# Refining a helical minibinder against a bacterial response regulator

The target is a response regulator transcription factor from Pseudomonadota, and the sequence used here may be just one domain of it. The binder is a helical miniprotein of 80 residues. Structures and outcomes alike are computed rather than measured, with each effect judged by comparing predicted interfaces.

Target sequence: MCDPSLSPCLIGIVDDERAVRRGLSNLLKSAGYRTECFASGEALLESGPREGIAILILDIKLGGLDGFEVQRRLADSGTCMPVIFVSSYGDEAVRKRAMDAGAFAFRSKPIDVDALLDDIETILEARRSAG

Starting binder: MSRRDARAALLLRIAEDFADIIEEGEDDPEALEELAEEFTEFAKKIVDDFDRSGLSSHEVSRSVFVFFQNVPAELDERRQ

In silico complex, binder last:
């Protein structure tokens, strides 16, 4: 449960591009979040899903398991956090697949910072209101 | 913190991010030289923006993220 009075929310980042991983991590930390970064889907899955991860930002095109497969494996293991997919392609078919799979949002690279931060706030506000 | 101290901290943070990216990236000397030139121009712009109106930590992180998101595509085009 992400409660600002207790600790900053932890956001997971899975992207095989170092610049995106580091840049996004620093951006989110500057906005008041904690981050955990993974260079591959396998790295995330091998570390075991962190129960504290409130939101997962997940690149679709990864060198190994793609982002859809990663999401599916997390769900199969009982890990259910909101996913924001990111992709180098603005292909409508990929976007539809992401949304049909239950993603909170789909964002094209280069990532629109304002849109991403709005997605995160919307997820967190929805969680607080569900109580 | 004085404005000069905040400016120095800004530059150190940007330099650390750049160093981390080039230290672990693919090592093509010509591509690294071009990246260094683009980074130098970017850093001058950030310093100018800070001197003109100040920048928060968030504004800096935002600008750095945008800069580095575009760098791999530019390098790929030049290696054509």
């Amino acid at each position: 449960m992400c409660d600002p009075s207790l600790s900053p929310c932890l956001i997971g980042i899975v992207d095989d591009e170092r610049a995106v991983r580091r840049g996004l991590s620093n951006l989110l930390k500057s906005a008041g979040y904690r981050t955990e970064c993974f260079a591959s889907g396998e790295a995330l899955l091998e570390s075991g899903p962190r129960e504290g991860i409130a939101i997962l930002i997940l690149d679709i095109k990864l060198g190994g398991l793609d982002g859809f497969e990663v999401q599916r494996r997390l769900a199969d293991s009982g890990t259910c956090m909101p996913v924001i997919f990111v992709s180098s392609y603005g292909d409508e078919a990929v976007r539809k697949r992401a949304m049909d799979a239950g993603a909170f949002a789909f964002r094209s690279k280069p990532i629109d910072v304002d849109a991403l931060l709005d997605d995160i706030e919307t997820i967190l506000e929805a969680r607080r209101s569900a109580g | 913190m004085s404005r000069r101290d905040a400016r120095a901290a800004l530059l150190l943070r940007i330099a650390e991010d750049f160093a981390d990216i080039i230290e672990e990236g693919e090592d093509d000397p010509e591509a690294l030289e071009e990246l260094a030139e683009e980074f130098t121009e970017f850093a001058k712009k950030i310093v100018d923006d800070f001197d003109r109106s100040g920048l928060s930590s968030h504004e800096v992180s935002r600008s750095v993220f945008v800069f580095f998101q575009n760098v791999p595509a530019e390098l790929d085009e030049r290696r054509q």

The site on the target includes a helical stretch from R18 to A31, the preceding loop residues D16 and E17, a loop carrying P110 and I111, and the helical residues V113, D114 and L117. It offers charged groups alongside a hydrophobic patch.

The starting binder, our first working design, reaches it with two helices. On helix 1, D20 forms a salt bridge with target R22, and E24 rests against target R18. On helix 3, H58 hydrogen-bonds to target S30, R62 pairs with target D114, F65 covers the hydrophobic patch, and Q69 hydrogen-bonds to the backbone of target I111. Replacements always refer to the binder.

## Variant 1

With D5G, S61A, R62K and F68I, the binder is predicted to bind more tightly. On helix 3, F68 only grazes target A19, whereas the smaller, branched I68 sits against both A19 and V20, plausibly a better fit to these small hydrophobic residues. K62 preserves the arginine's contact with target V113 and its salt bridge to D114. A61 remains marginal, and position 5 is away from the interface.

On helix 1, binder D20 gains contact with target A19, and binder E24 with target E17. The credit cannot be divided among the four replacements, and all enter the working design.

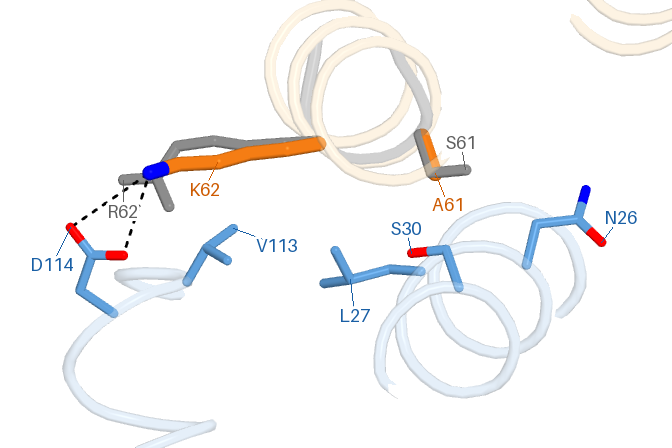
R62K and S61A beside target N26, L27, S30, V113 and D114, with old side chains in gray, new ones in orange and target residues in blue. Here and below, any dashes link polar atoms that lie close in one sampled model; some don't hold up in repeat predictions, and the text doesn't count them.

## Variant 2

D17A, D20E, E23I and H58L leave predicted affinity about the same. The longer E20 keeps the salt bridges to target R18 and R22. Its helix 1 neighbours A17 and I23 make no lasting contact, so the salt bridge from binder E23 to target R18 disappears. L58 trades a hydrogen bond to target S30 for nonpolar contact with S30 and A31. Gains and losses may cancel, and the working design is unchanged.

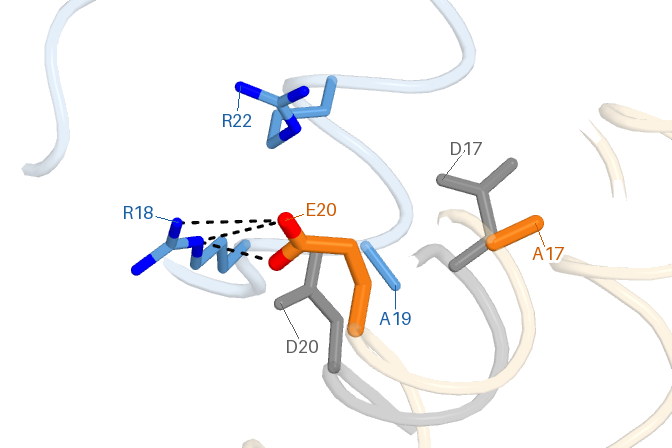
D20E and D17A near target R18, A19 and R22.

## Variant 3

The combination E24F, A61W and N70W is a poorer predicted binder. No reliable pose emerges, so only the old contacts offer clues. Binder E24 lies against target E17 and R18 and hydrogen-bonds to the R18 backbone, which a phenylalanine side chain cannot do. The two tryptophans add considerable bulk to helix 3 and may crowd the interface. None is kept.

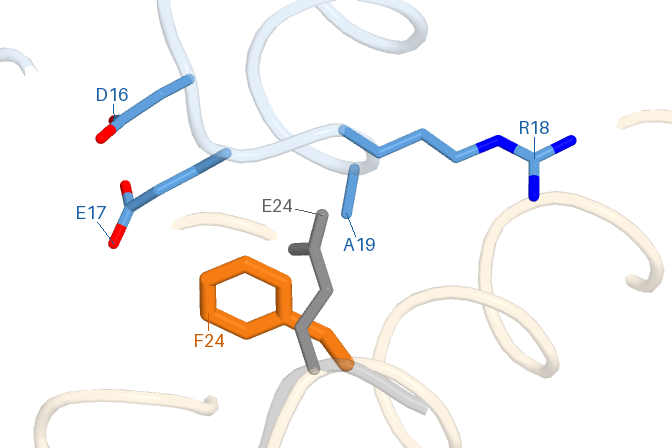
E24F next to target D16, E17, R18 and A19.

## Variant 4

Computed binding is essentially level after I21V and I68V. V21 on helix 1 now meets target A19, which the isoleucine hardly reached. V68 keeps A19 but loses target V20, as might be expected of a side chain one carbon shorter. Valine appears tolerable at both positions in this pairing, but the working design retains its isoleucines.

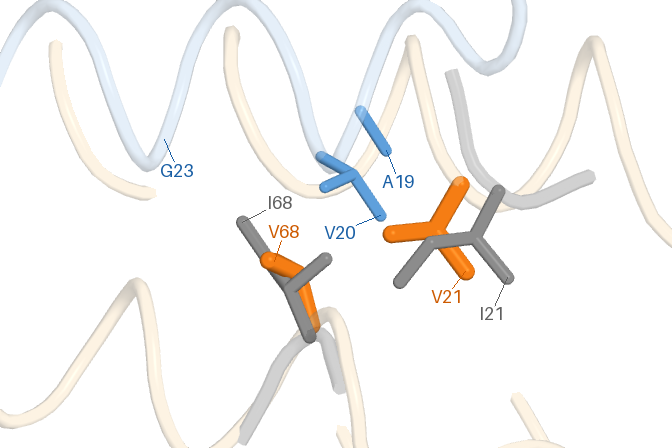
I68V and I21V with target A19, V20 and G23.

## Variant 5

With E16Q, H58S and Q69V, predicted affinity decreases sharply, and the model cannot place the binder with confidence. In the working design, Q69 lies along target P110 and I111 and hydrogen-bonds to the I111 backbone. Valine is shorter and lacks the amide for that bond. S58 may fall short of target S30, while Q16 removes a negative charge near target R22. Any of these could contribute, and all are dropped.

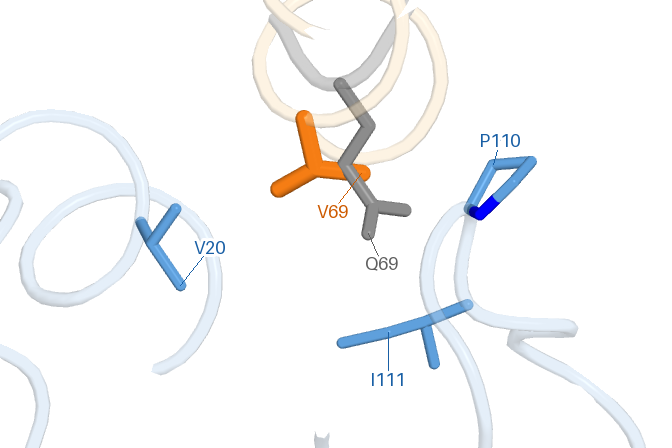
Q69V beside target V20, P110 and I111.

## Variant 6

D17E, E24D, K62F and F65A give a much poorer predicted binder, whose pose is uncertain. Binder F65 normally spreads across target G23, L24, L27, I111 and V113. Glycine has no side chain and leaves room for a ring, a space that alanine would hardly fill. F62 also removes the charge that pairs with target D114, and both helix 1 acids change length. Losing the two helix 3 interactions is a plausible cause, though it is not tested separately. The working design stands.

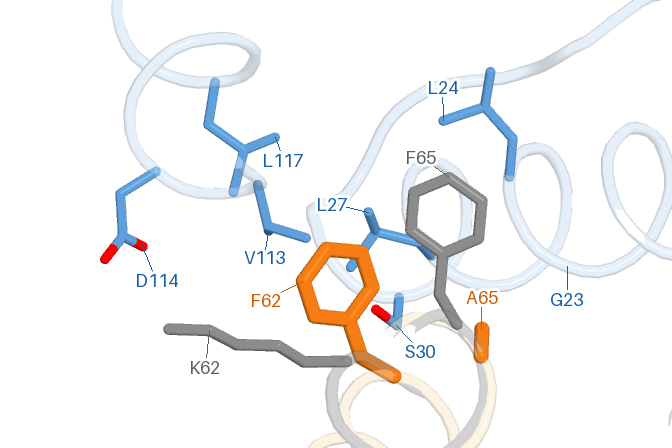
K62F and F65A, laid onto the earlier design's pose, with target G23, L24, L27, S30, V113, D114 and L117.

## Variant 7

After R13L, E24H and K62D, computed binding goes down steeply. There is no trustworthy complex to inspect, but D62 would put a negative charge where lysine pairs with target D114, probably turning attraction into repulsion. H24 removes an acid beside target R18, and binder R13 had only brushed target N26. The set is discarded.

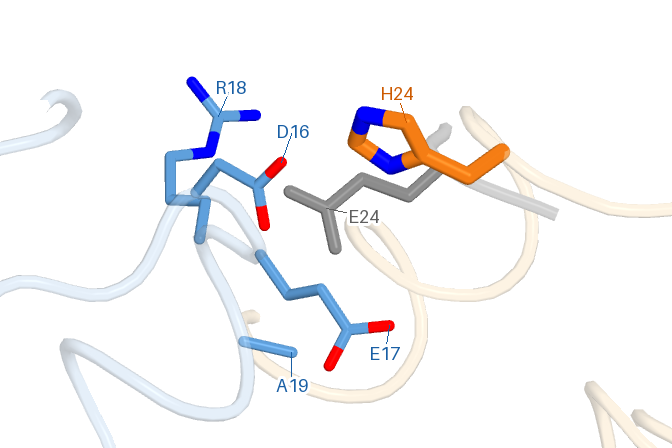
E24H, superimposed on the earlier design's pose, near target D16, E17, R18 and A19.

## Variant 8

Carrying D20P, A61P, I68F and Q69L, the binder is predicted to bind far more weakly, with no dependable pose. Proline lacks a backbone NH and tends to disrupt helices, and here one enters each contacting helix. P20 also gives up the salt bridges to target R18 and R22, L69 cannot make the glutamine's hydrogen bond, and F68 restores a ring that made little contact at the start. Nothing is carried forward.

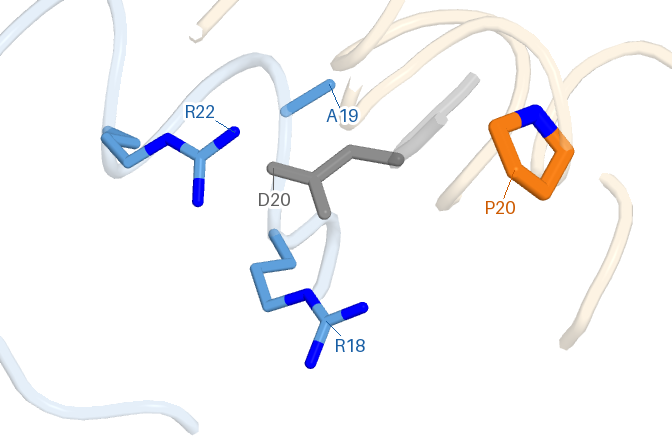
D20P, placed on the earlier design's pose, beside target R18, A19 and R22.

## Variant 9

Predicted affinity decreases with E16D, I21L, A61S and I68M. Binder D16 gains a salt bridge to target R22, and L21 and S61 stay peripheral. The flexible M68, however, does not hold the isoleucine's contacts with target A19 and V20. Target A19 also loses binder D20 while gaining binder E24. The lost hydrophobic contact may outweigh an exposed ion pair, and the variant is set aside.

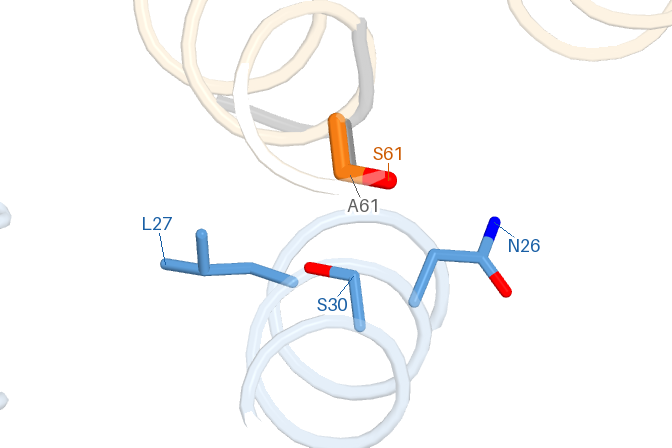
A61S near target N26, L27 and S30.

## Variant 10

E24R, V66G and Q69L make a poorer predicted binder. Some new contacts look attractive: R24 forms a salt bridge with target E17, and L69 meets target G23, L24 and I111. But the pose shifts, the hydrogen bonds from positions 24 and 69 to the target backbone vanish, and binder F65 loses target L24, I111 and V113.

Leucine seems to take over part of the phenylalanine's patch, and G66 may loosen helix 3. Extra contacts from binder H58 and K62 apparently do not compensate. We keep the working design.

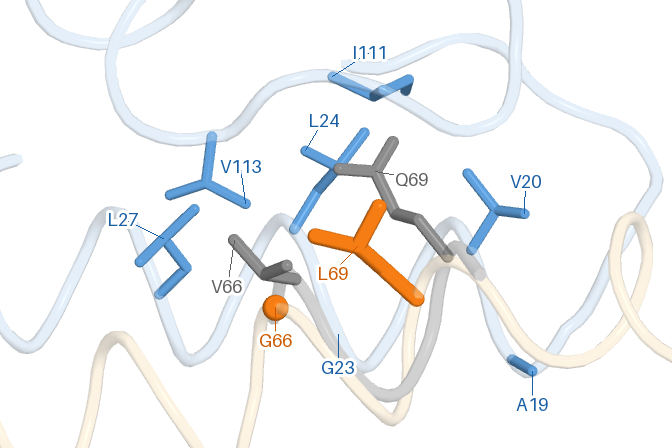
Q69L and V66G with target A19, V20, G23, L24, L27, I111 and V113, the old binder laid onto the new pose.

## Variant 11

With S57T, F65N and Q69Y, computed binding goes down a long way and no convincing pose remains. N65 would present a small polar amide to the hydrophobic patch, while Y69 would put a bulky ring where glutamine reaches the backbone of target I111. T57 is a modest change on the fringe near target S30, so the other two are likelier causes. None is adopted.

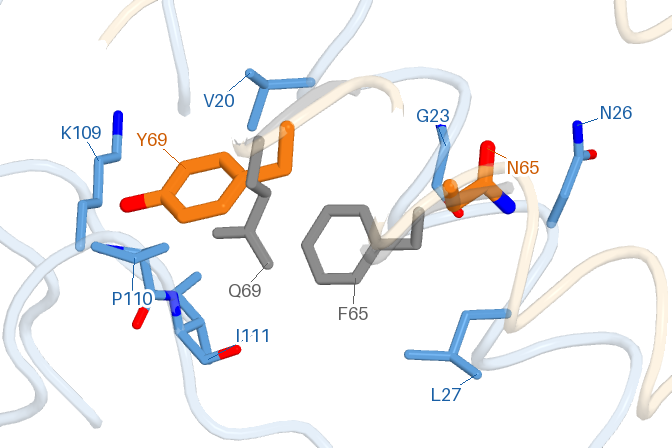
F65N and Q69Y, overlaid on the earlier design's pose, with target V20, G23, N26, L27, K109, P110 and I111.

## Variant 12

S57E and N70E together increase predicted affinity. E57, like the serine, only skims target S30. E70 rests against target P110, which the shorter asparagine scarcely reached. That contact may help, as may glutamate's greater preference for helices, but neither replacement is tested alone. Both join the working design.

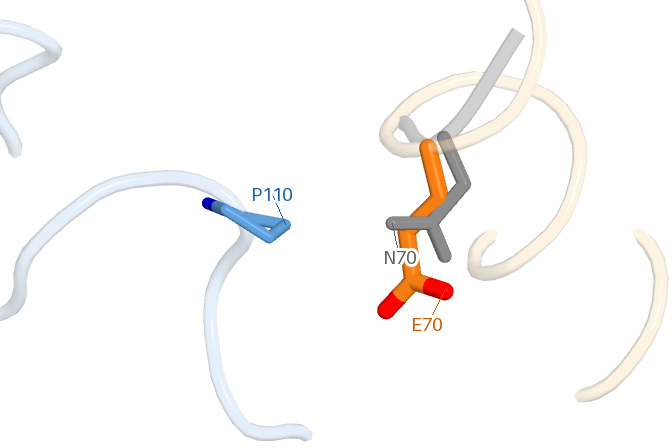
N70E beside target P110.

## Variant 13

The variant with D17L, D20Q, E24D and Q69Y is predicted to bind much more weakly, and its placement is unreliable. In the working design, binder D17 pairs with target R22, and binder D20 with both R18 and R22. Leucine and glutamine remove those charges. D24 shortens a side chain that hydrogen-bonds to the backbone of target R18 and A19, and Y69 again replaces the glutamine. Several polar links are disturbed at once, and the set is rejected.

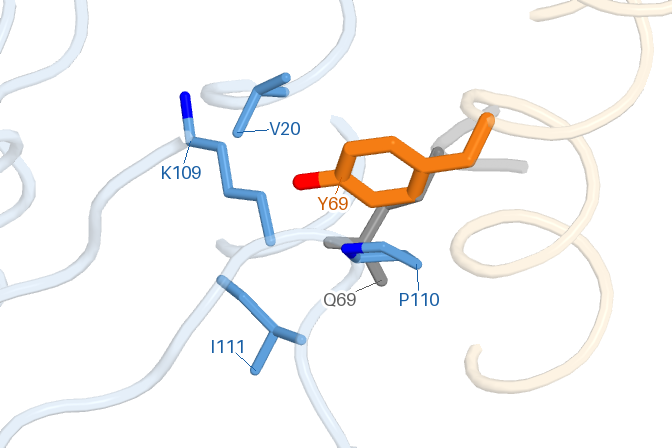
Q69Y near target V20, K109, P110 and I111.

## Variant 14

F18A and I46Q lower predicted affinity. Neither position, on binder helices 1 and 2 respectively, has a lasting target contact before or after. Elsewhere, binder E70 loses target P110, while binder R13 gains target N26 and binder E16 forms a salt bridge with target R22. These contacts do not clearly explain the result. Removing two large hydrophobic side chains may weaken the binder's own core, and the working design keeps both.

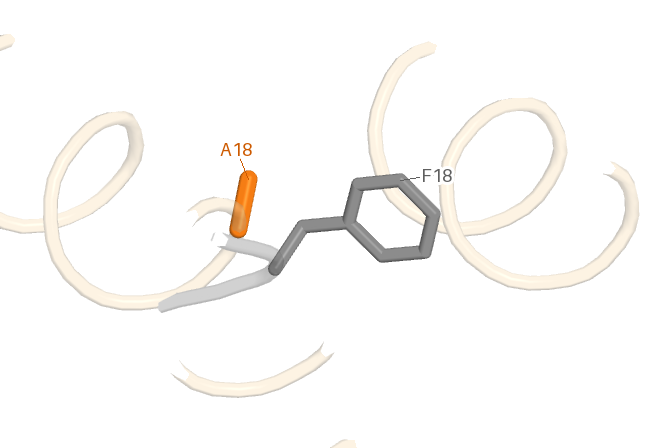
F18A, with no target residue close enough to be drawn.

## Variant 15

I21F, P72S and R79A yield a better predicted binder. F21 lies against target A19, which the isoleucine only grazed. S72 adds a hydrogen bond to target E17, and removing proline may regularize helix 3. Position 79 has no steady contact in either form.

There are apparent costs: binder D76 now sits near the like-charged target E17, binder D20 loses contact with target A19, and binder E24 loses its E17 contact and its bond to the A19 backbone. The computed balance is favorable, and all three replacements pass into the working design.

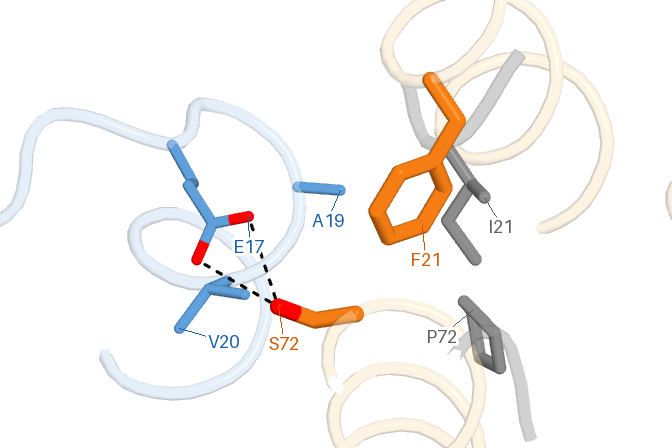
I21F and P72S with target E17, A19 and V20.

## Variant 16

With E23D, E24D, E57S and S72H, predicted affinity decreases greatly. Binder D23 keeps its salt bridge to target R18. D24 still hydrogen-bonds to the target backbone, but loses its salt bridge to R18 and brings its charge close to target E17. Binder D20 also stops pairing with R18. H72 touches target E17 and V20 without the serine's hydrogen bond, and S57 stays marginal. A weakened charge network around R18 is a reasonable explanation, and the variant is not kept.

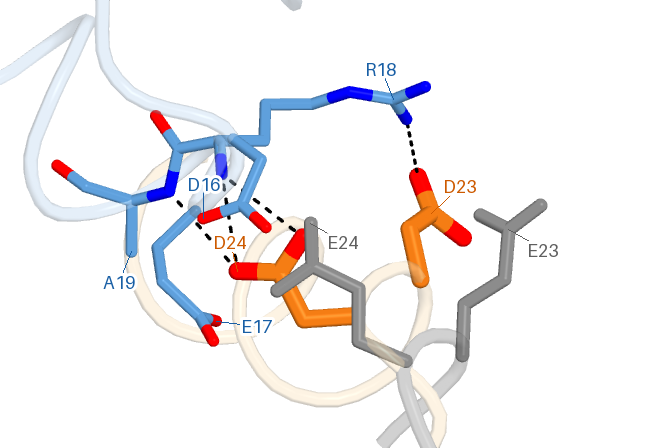
E24D and E23D beside target D16, E17, R18 and A19.

## What the predictions favor

The best design is variant 15, which combines D5G, I21F, S57E, S61A, R62K, F68I, N70E, P72S and R79A. It has a confidently modelled interface and is predicted to bind far more tightly than the starting binder.

Final binder: MSRRGARAALLLRIAEDFADFIEEGEDDPEALEELAEEFTEFAKKIVDDFDRSGLSEHEVAKSVFVFIQEVSAELDERAQ

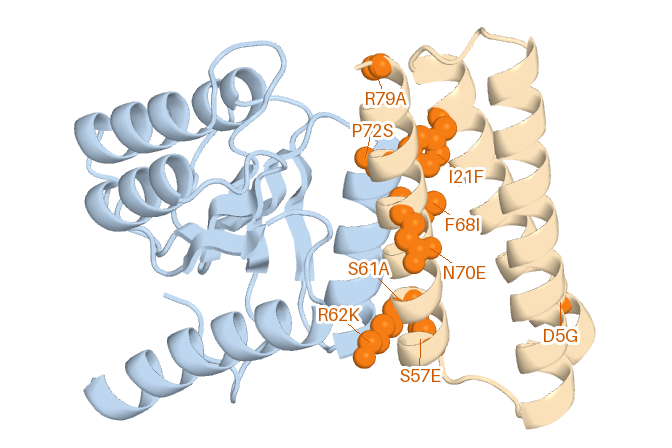
The whole final complex, with the target in pale blue, the binder in pale orange and side chains that differ from the start as orange spheres.

Because the replacements came in groups, preferences at single positions are inferences. On binder helix 1, the predictions favor acids facing the target's arginines: E16, D17 and D20 at R22, and D20, E23 and E24 at R18. Glutamate appears acceptable at position 20 and preferred at 24, where every alternative came with weaker predicted binding. F21 supplies hydrophobic contact with target A19.

On binder helix 3, they favor the aromatic F65 over the hydrophobic patch, a positive side chain at 62 opposite target D114, and Q69 for the backbone of target I111. A branched hydrophobic residue at 68 suits target A19 and V20, and a small hydrogen-bond donor at 72 suits target E17. Position 58 seems to accept histidine or leucine near target S30.

The predictions argue against small or polar residues at binder position 65, loss of the positive charge at 62, replacement of Q69, prolines within the contacting helices, tryptophans added at 61 and 70, and removal of large hydrophobic residues that may support the fold.